Engineer: The target is a BolA family transcriptional regulator from Gammaproteobacteria, possibly just one domain of it, and the binder is a nanobody.

Target sequence: MDPQQIEAILNDNLPLSFVKADGDGSHFQVIAVGDCFDGVSRIKKQKMIYGPLQEHISSGALHALTIKTFTEAQWQKDKKLMFPDLG

Starting nanobody: QVQLQESGGGLVQAGDSLRLSCAASGRTSSIDTMGWFRQAPGKEREFVAASGFLTFYADSVKGRFTISRNNAKNTVYLQMNSLKPEDTAVYYCVASETTFFNSPDNPEEYPYWGQGTQVTVSS

Predicted structure:
């Protein structure tokens, strides 16, 4: 499984304004931005992201994932401080 | 920076129970997984259990040990029942920001480690 597959799956299943995945084939890091996360609990955010990925989790193609979610407002406020290399 | 502080270790007899606790402090909001490793003298660190999105146990402790967590207190617990002399080790609390979907049994999976607490099980 590669990062571009993760990005495609999340974009197809969630109303995201931005998604970026990186990884080495085993461990992946994901940034997901969208107002669908506004007011949503941590547990519900996990279900929203892991649900679309469930087939790959069950098959063992996805071992480990680090996820950061943002609303659009949070992203505009935090992106330069937290992720200075992202455009 | 995350700091982990274990407590609850001690000397017990075979067949006894013991409960370990580990409190996380510092920048804990990003921690997803907390768990336990152990190391007996002269041996490599061995995975015991992890609690996060999923819960994992080493085969050697399944059915005897239970991991649990109080997220409001950033605290993980290890209930150890039916202890055996083979369970004698230093027990380390571990933490990671990573969500694991398969057993996270490699020590390199965890950037944060406690100082360890000794558990000694005599026959």
């Amino acid at each position: 499984m590669d990062p571009q597959q993760i990005e495609a799956i999340l974009n197809d299943n969630l109303p995201l304004s931005f998604v970026k995945a990186d990884g080495d084939g085993s461990h992946f890091q994901v940034i997901a931005v969208g107002d669908c996360f506004d007011g949503v609990s941590r547990i519900k955010k996990q279900k929203m992201i892991y649900g679309p990925l469930q087939e790959h989790i069950s098959s063992g193609a996805l071992h480990a994932l680090t996820i950061k979610t943002f609303t659009e407002a949070q992203w505009q406020k935090d992106k330069k401080l937290m992720f200075p290399d992202l455009g | 920076q995350v700091q982990l502080q274990e407590s609850g270790g001690g000397l017990v007899q075979a067949g006894d129970s013991l409960r370990l606790s580990c409190a996380a402090s510092g920048r804990t909001s990003s921690i997803d997984t907390m768990g336990w490793f152990r190391q007996a003298p002269g041996k490599e660190r061995e995975f015991v259990a992890a609690s996060g999105f999923l819960t994992f146990y080493a085969d050697s402790v399944k059915g005897r040990f239970t991991i649990s967590r109080n997220n409001a207190k950033n605290t993980v617990y290890l209930q150890m029942n039916s202890l055996k002399p083979e369970d004698t080790a230093v027990y380390y609390c571990v933490a990671s920001e990573t969500t694991f979907f398969n057993s996270p049994d490699n020590p390199e999976e965890y950037p944060y480690w406690g100082q360890g607490t000794q558990v000694t099980v005599s026959s």

Where is the site?

Analyst: It spans a helical stretch of the target, including Arg42, Gln46 and Tyr50, and neighboring strand and loop residues such as His27, His63 and Thr66. Numbering is sequential along each chain, not by an antibody scheme. All structures and outcomes here come from computer prediction, with nothing measured in an assay. Each design is compared with the template, the best nanobody so far.

Engineer: The first design has tyrosine in place of Asp32 and leucine in place of Phe53. Asp32, in CDR1, forms a salt bridge with target Arg42 and a hydrogen bond to Gln46. Phe53, in CDR2, rests against target Gln46 and Tyr50. What happens?

Analyst: Predicted binding is weaker, with no reliable placement of the nanobody. Losing either the small polar side chain or the aromatic ring could be responsible.

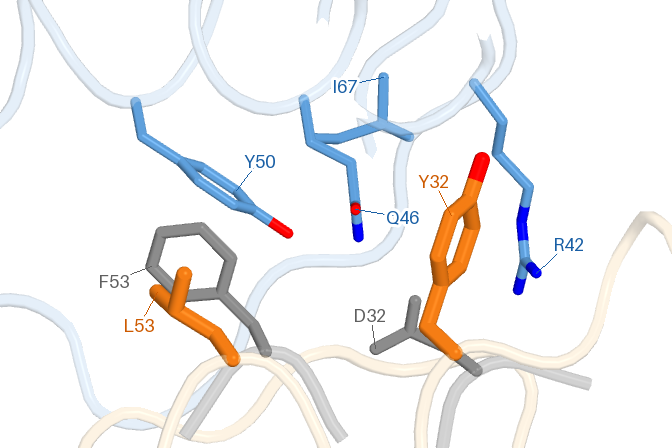
Tyrosine in place of Asp32 and leucine in place of Phe53 near target Arg42, Gln46 and Tyr50, with old side chains gray, new ones orange and target residues blue. Here and below, any dashes link polar atoms that lie close in one sampled model; some don't hold up in repeat predictions, and the text doesn't count them.

Engineer: In CDR3, Thr98 touches target Ala64 and hydrogen-bonds to Thr66. Phe101 nestles among target Tyr50, Ile57, Leu62, His63 and Leu65, pairing backbones with His63. What about glycine in place of Thr98 and asparagine in place of Phe101?

Analyst: That comes out far behind in the prediction, and its position is uncertain. Asparagine probably suits this largely hydrophobic pocket poorly, while glycine may loosen the loop.

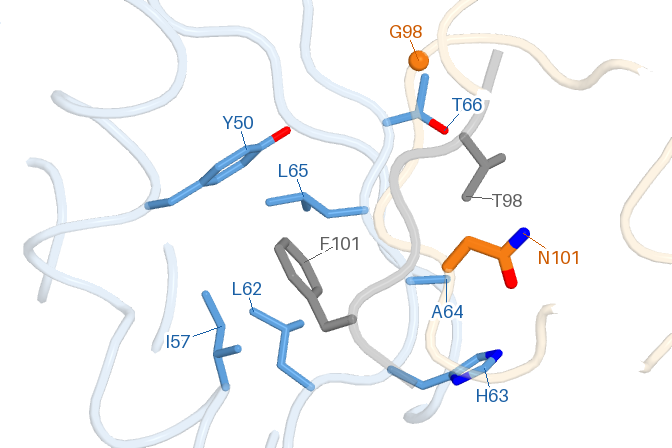
Glycine in place of Thr98 and asparagine in place of Phe101, overlaid on the template's pose near target Tyr50, Leu65 and Thr66.

Engineer: And glycine in place of Thr98 with leucine in place of Phe101, altering those same contacts?

Analyst: It is predicted to be deleterious, though less severely, again without a dependable pose. Only position 101 differs from the previous design, suggesting that a hydrophobic side chain suits it better than an amide.

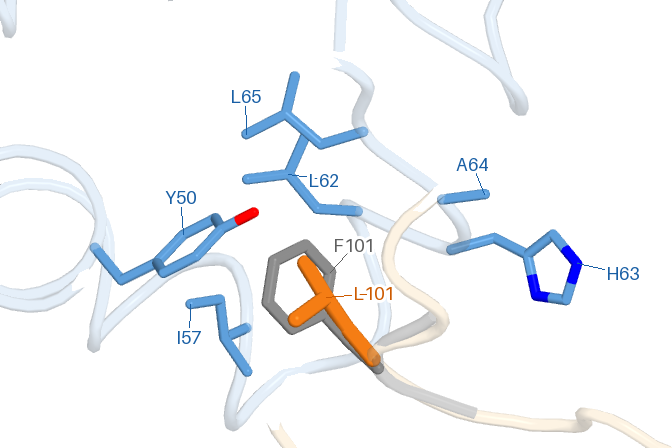
Leucine in place of Phe101, beside target Tyr50, Ile57 and Leu62.

Engineer: Suppose leucine in place of Phe101 comes with glycine in place of Asn102, which leans on target His63?

Analyst: The pair is predicted to destabilize the complex, and the geometry is unresolved. Thr98 is intact here, so suspicion falls on leucine underfilling the pocket, though glycine may contribute.

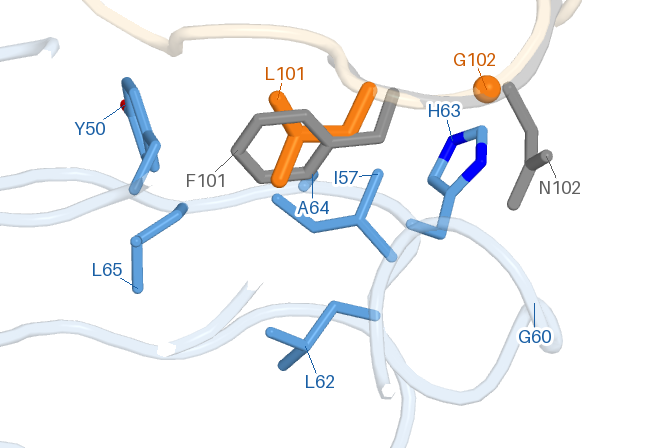
Leucine in place of Phe101 and glycine in place of Asn102, near target Tyr50, Leu62 and His63.

Engineer: How about tyrosine in place of the pocket residue Phe101, with glycine in place of Ser103, which only grazes target His63?

Analyst: Predicted binding is much weaker, and no trustworthy arrangement emerges. The pocket may not accommodate a hydroxyl, or glycine may make the loop too flexible.

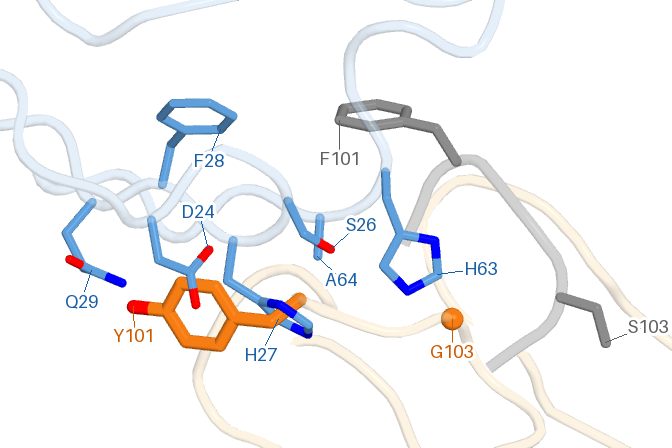
Tyrosine in place of Phe101 and glycine in place of Ser103, overlaid on the template's pose near target His27, His63 and Ala64.

Engineer: Glu109, in CDR3, hydrogen-bonds to target His27 and His63. What if leucine in place of Glu109 joins glycine in place of Thr98 and asparagine in place of Phe101?

Analyst: This is predicted to be strongly deleterious, with no settled binding mode. The other two mutations already fare badly together, so it says little about position 109.

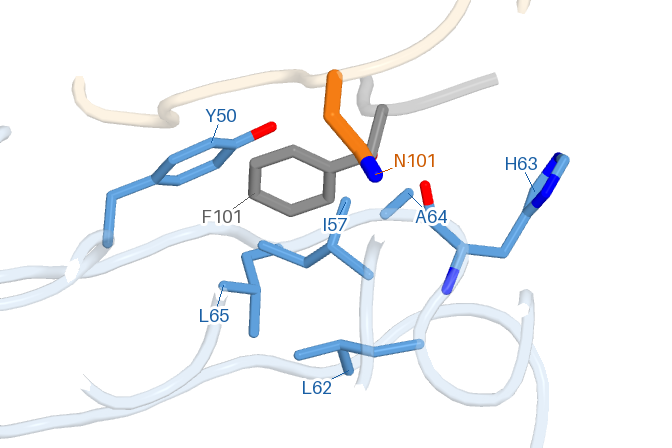
Asparagine in place of Phe101, beside target Tyr50, Ile57 and Leu65.

Engineer: Take glutamine in place of Glu97, which just brushes target Thr66, and glutamine in place of Phe101 in the pocket.

Analyst: The prediction puts it far behind and cannot place it reliably. A polar amide in hydrophobic surroundings is again the likely problem, although the lost charge could matter too.

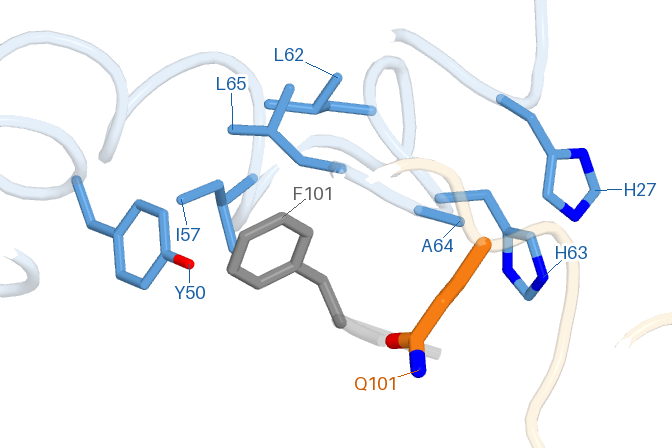
Glutamine in place of Phe101, overlaid on the template's pose near target Tyr50, Leu62 and His63.

Engineer: Thr99 touches and hydrogen-bonds to target Tyr50, and pairs backbones with Leu65. How does isoleucine in place of Thr99 fare, with arginine in place of Asn102, the neighbor of target His63?

Analyst: Predicted binding is stronger, and both mutations enter the template. Ile99 gives up the Tyr50 hydrogen bond but keeps the backbone pairing and lies against target Gln46 and Ile67. Arg102 still touches His63, and binder Ser30 gains a backbone hydrogen bond to target Arg42. Isoleucine's branched shape suits a strand and its extra nonpolar surface may help, but neither mutation is isolated.

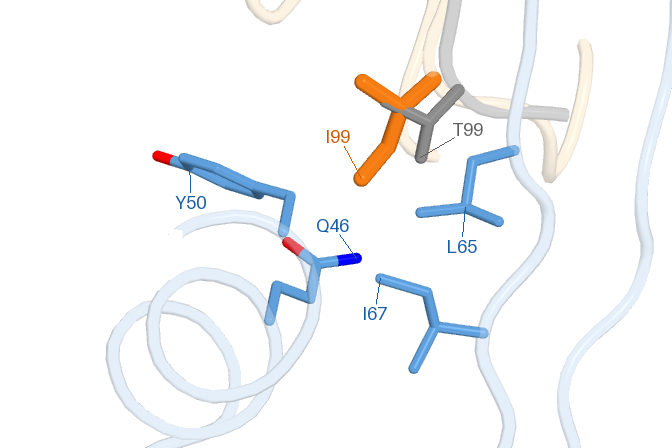
Isoleucine in place of Thr99, among target Gln46, Tyr50, Leu65 and Ile67.

Engineer: Both CDR1 serines, Ser29 and Ser30, now make backbone hydrogen bonds to target Arg42. What about glycine in place of Ser29 and aspartate in place of Ser30?

Analyst: They are predicted to stabilize the complex, and this becomes the template. The backbone bonds persist, and Asp30 adds a salt bridge to Arg42. The complementary charge may help, as may glycine's freedom to turn.

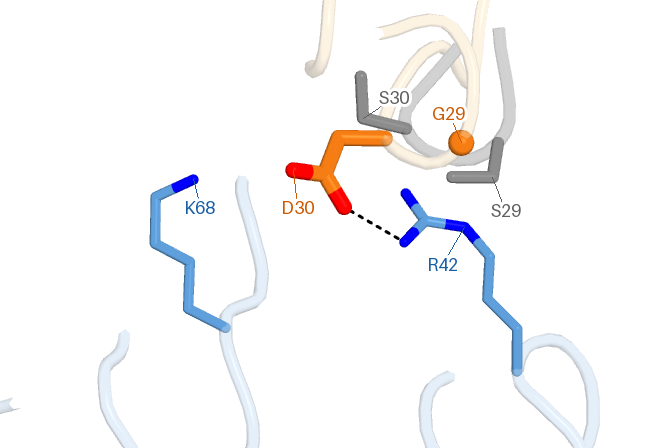
Glycine in place of Ser29 and aspartate in place of Ser30, with target Arg42 and Lys68.

Engineer: Consider serine in place of Gly29, threonine in place of Asp32 and isoleucine in place of Thr98. The old residues bond to target Arg42, to Arg42 and Gln46, and to Thr66, respectively.

Analyst: Predicted binding is much weaker. Ser29 keeps its backbone bond, but Thr32 only skims Gln46, and Asp30 loses its backbone bond to Arg42. Ile98 touches target Ala64 without bonding to Thr66. The lost polar contacts probably outweigh added packing between Ile99 and target Ile67.

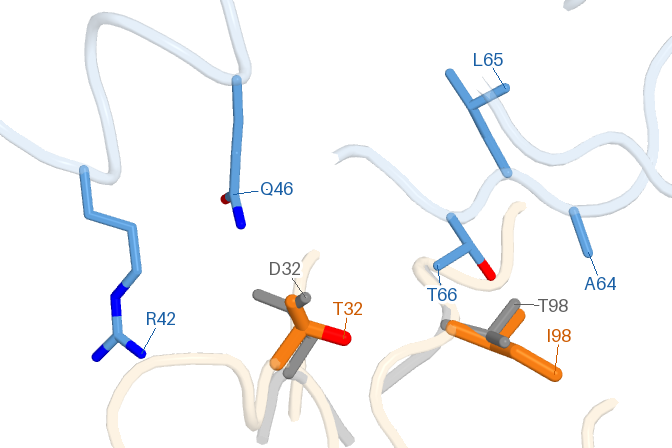
Threonine in place of Asp32 and isoleucine in place of Thr98, near target Arg42, Gln46 and Thr66.

Engineer: What of phenylalanine in place of Thr98, the partner of target Thr66, and leucine in place of Arg102, which touches and pairs backbones with target His63?

Analyst: That is predicted to destabilize the complex substantially. Phe98 spreads over target His27, Ala64, Leu65 and Thr66, and binder Phe100 and Glu109 gain contacts with His63. However, the Thr66 hydrogen bond, the backbone pairing at 102 and Asp30's salt bridge disappear. Extra packing apparently cannot replace them.

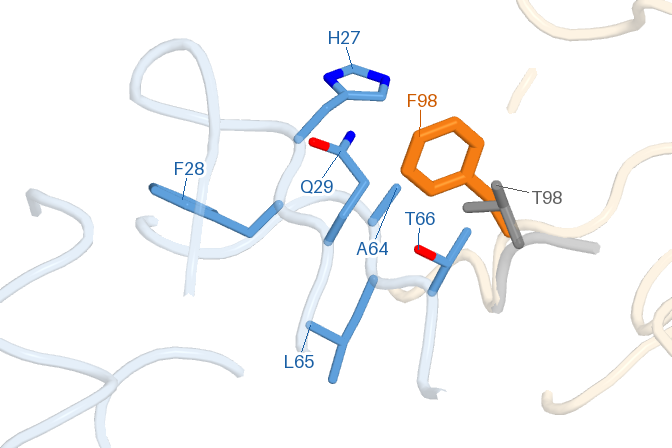
Phenylalanine in place of Thr98, near target His27, Ala64 and Thr66.

Engineer: Now tyrosine in place of Phe53, glutamine in place of Arg102 and arginine in place of Glu109. The old residues meet target Tyr50, His63 and His27, respectively, the last through a hydrogen bond.

Analyst: This design comes out ahead in the prediction and is the new template. Tyr53 and Gln102 preserve their predecessors' contacts, while Arg109 lies against His27 and forms a salt bridge with target Asp24. Reversing the charge near that aspartate is a plausible explanation, though all three mutations arrive together.

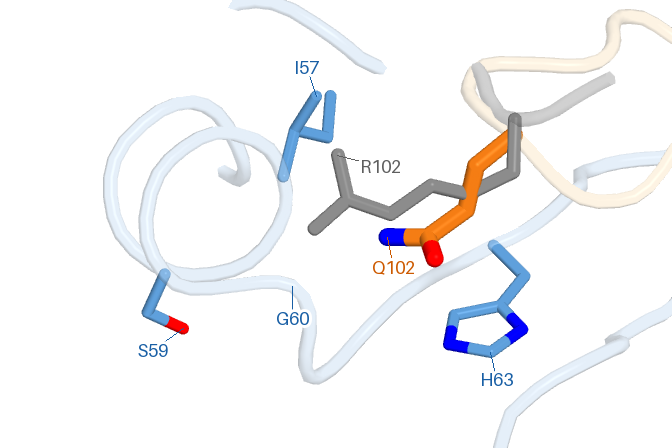
Glutamine in place of Arg102, near target Gly60 and His63.

Engineer: Ile31 hardly reaches target Arg42. What follows from valine in place of Ile31, asparagine in place of Gln102 beside target His63, and lysine in place of Arg109 beside target Asp24?

Analyst: They are predicted to be deleterious. Val31 has no lasting contact, and Asn102 adds a hydrogen bond to His63. Lys109 stays against target His27 but loses the salt bridge, so positive charge alone may not suffice.

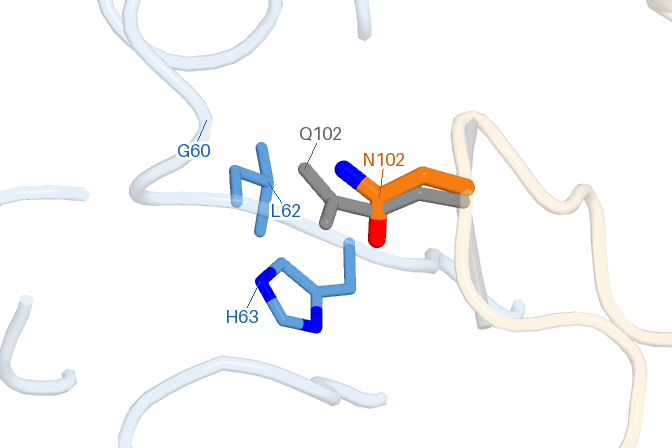
Asparagine in place of Gln102, near target Leu62 and His63.

Engineer: Phe100 covers target Ala64, which Phe101 also touches from its pocket. How about serine in place of Phe100 and tyrosine in place of Phe101?

Analyst: Predicted binding is far weaker, with the pose in doubt. Both designs containing Tyr101 fare very poorly, which points toward the hydroxyl, though serine also removes nonpolar surface.

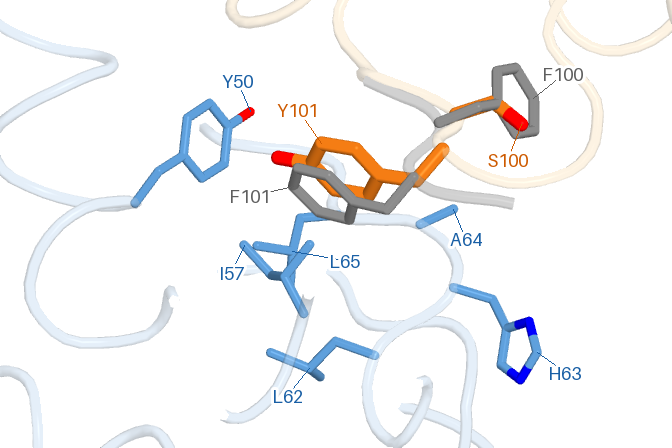
Serine in place of Phe100 and tyrosine in place of Phe101, near target Tyr50, Leu62 and Ala64.

Engineer: And asparagine in place of Phe101 in the pocket, with phenylalanine in place of Gln102 against target His63?

Analyst: It falls far behind in the prediction, without a credible docking position. A ring one residue along apparently cannot stand in for Phe101.

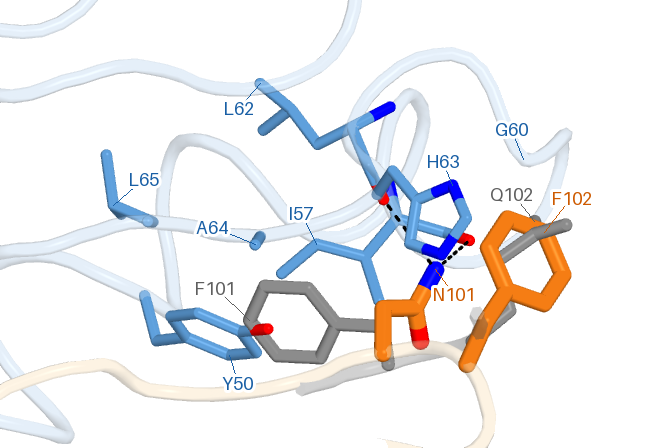
Asparagine in place of Phe101 and phenylalanine in place of Gln102, near target Tyr50, Ile57 and His63.

Engineer: Ile99 now lies against target Gln46 and Tyr50. What about valine in place of Ile99, valine in place of the peripheral Ile31, and asparagine in place of Phe101?

Analyst: The combination is predicted to be highly deleterious, and its contacts cannot be read reliably. Asn101 is the likeliest cause, obscuring any effect of the valines.

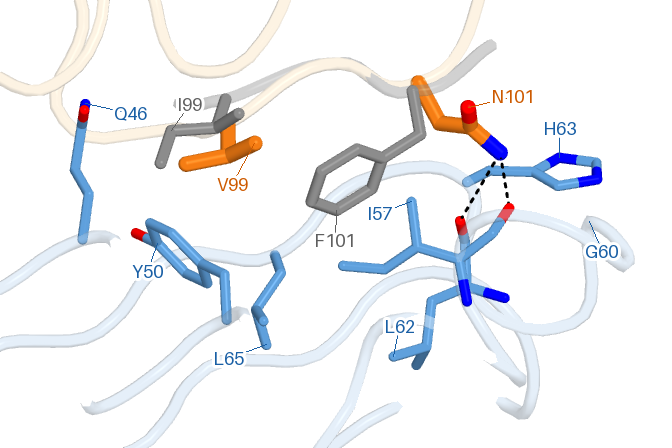
Valine in place of Ile99 and asparagine in place of Phe101, near target Gln46, Tyr50 and Leu65.

Engineer: Take asparagine in place of Gln102, at target His63, and leucine in place of Arg109, at target Asp24 and His27.

Analyst: Predicted binding is weaker. Asn102 keeps the His63 contacts and Leu109 touches His27, but the Asp24 salt bridge is gone. That loss may explain it, although the lysine design also carries Asn102, so the positions cannot be separated.

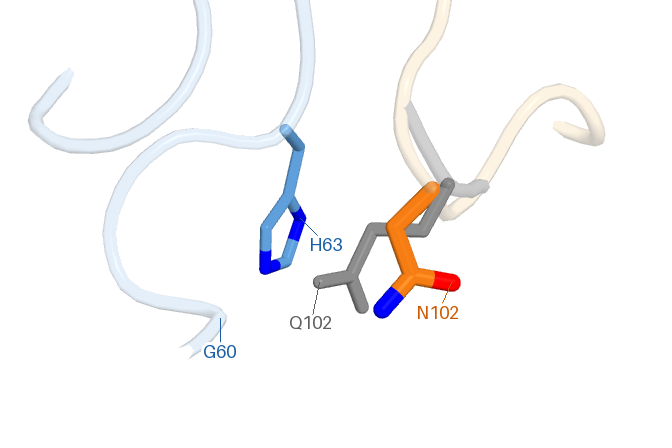
Asparagine in place of Gln102, with target Gly60 and His63.

Engineer: What about leucine in place of Gly29, whose backbone bonds to target Arg42, and asparagine in place of Asp32, which engages target Arg42 and Gln46?

Analyst: They are predicted to be neutral, and the template stays. Leu29 keeps the backbone bond, and Asn32 hydrogen-bonds to both partners. Neither position 32 nor Asp30 retains a salt bridge, suggesting that hydrogen bonding around Arg42 matters more than charge.

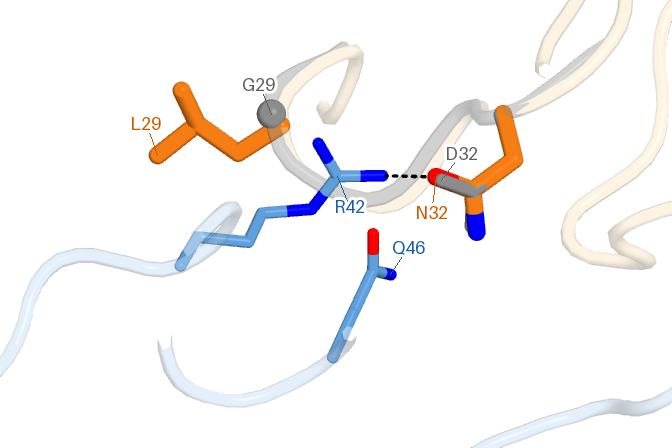
Leucine in place of Gly29 and asparagine in place of Asp32, near target Arg42 and Gln46.

Engineer: Which design is best overall?

Analyst: The one carrying Gly29, Asp30, Tyr53, Ile99, Gln102 and Arg109. Its predicted binding is much stronger than the starting nanobody's, and its interface is confidently modelled.

Final nanobody: QVQLQESGGGLVQAGDSLRLSCAASGRTGDIDTMGWFRQAPGKEREFVAASGYLTFYADSVKGRFTISRNNAKNTVYLQMNSLKPEDTAVYYCVASETIFFQSPDNPERYPYWGQGTQVTVSS

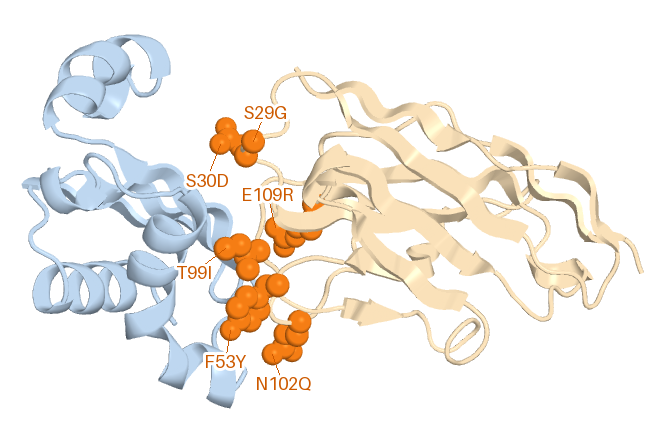
The whole final complex, with the target pale blue, the binder pale orange and side chains that differ from the start as orange spheres.

Engineer: So what does this target want from a binder?

Analyst: The predictions favor a CDR3 whose backbone pairs with target His63 and Leu65, with Phe101 filling the pocket around target Tyr50, Ile57 and Leu62. Every design replacing that phenylalanine falls behind, though each carries other mutations too. Alongside it, they favor Thr98 bonding to target Thr66, nonpolar Ile99 and Phe100, Gln102 against target His63, and Arg109 reaching target Asp24. The best design also pairs Glu97 with target Lys68 and sets an aromatic residue at 53 against target Tyr50.

In CDR1, they favor backbone bonds from positions 29 and 30 to target Arg42, and aspartate or asparagine at 32 bonding to Arg42 and Gln46. They argue against polar or smaller side chains at 101, glycine or hydrophobic bulk at 98, and trading hydrogen bonds for extra packing.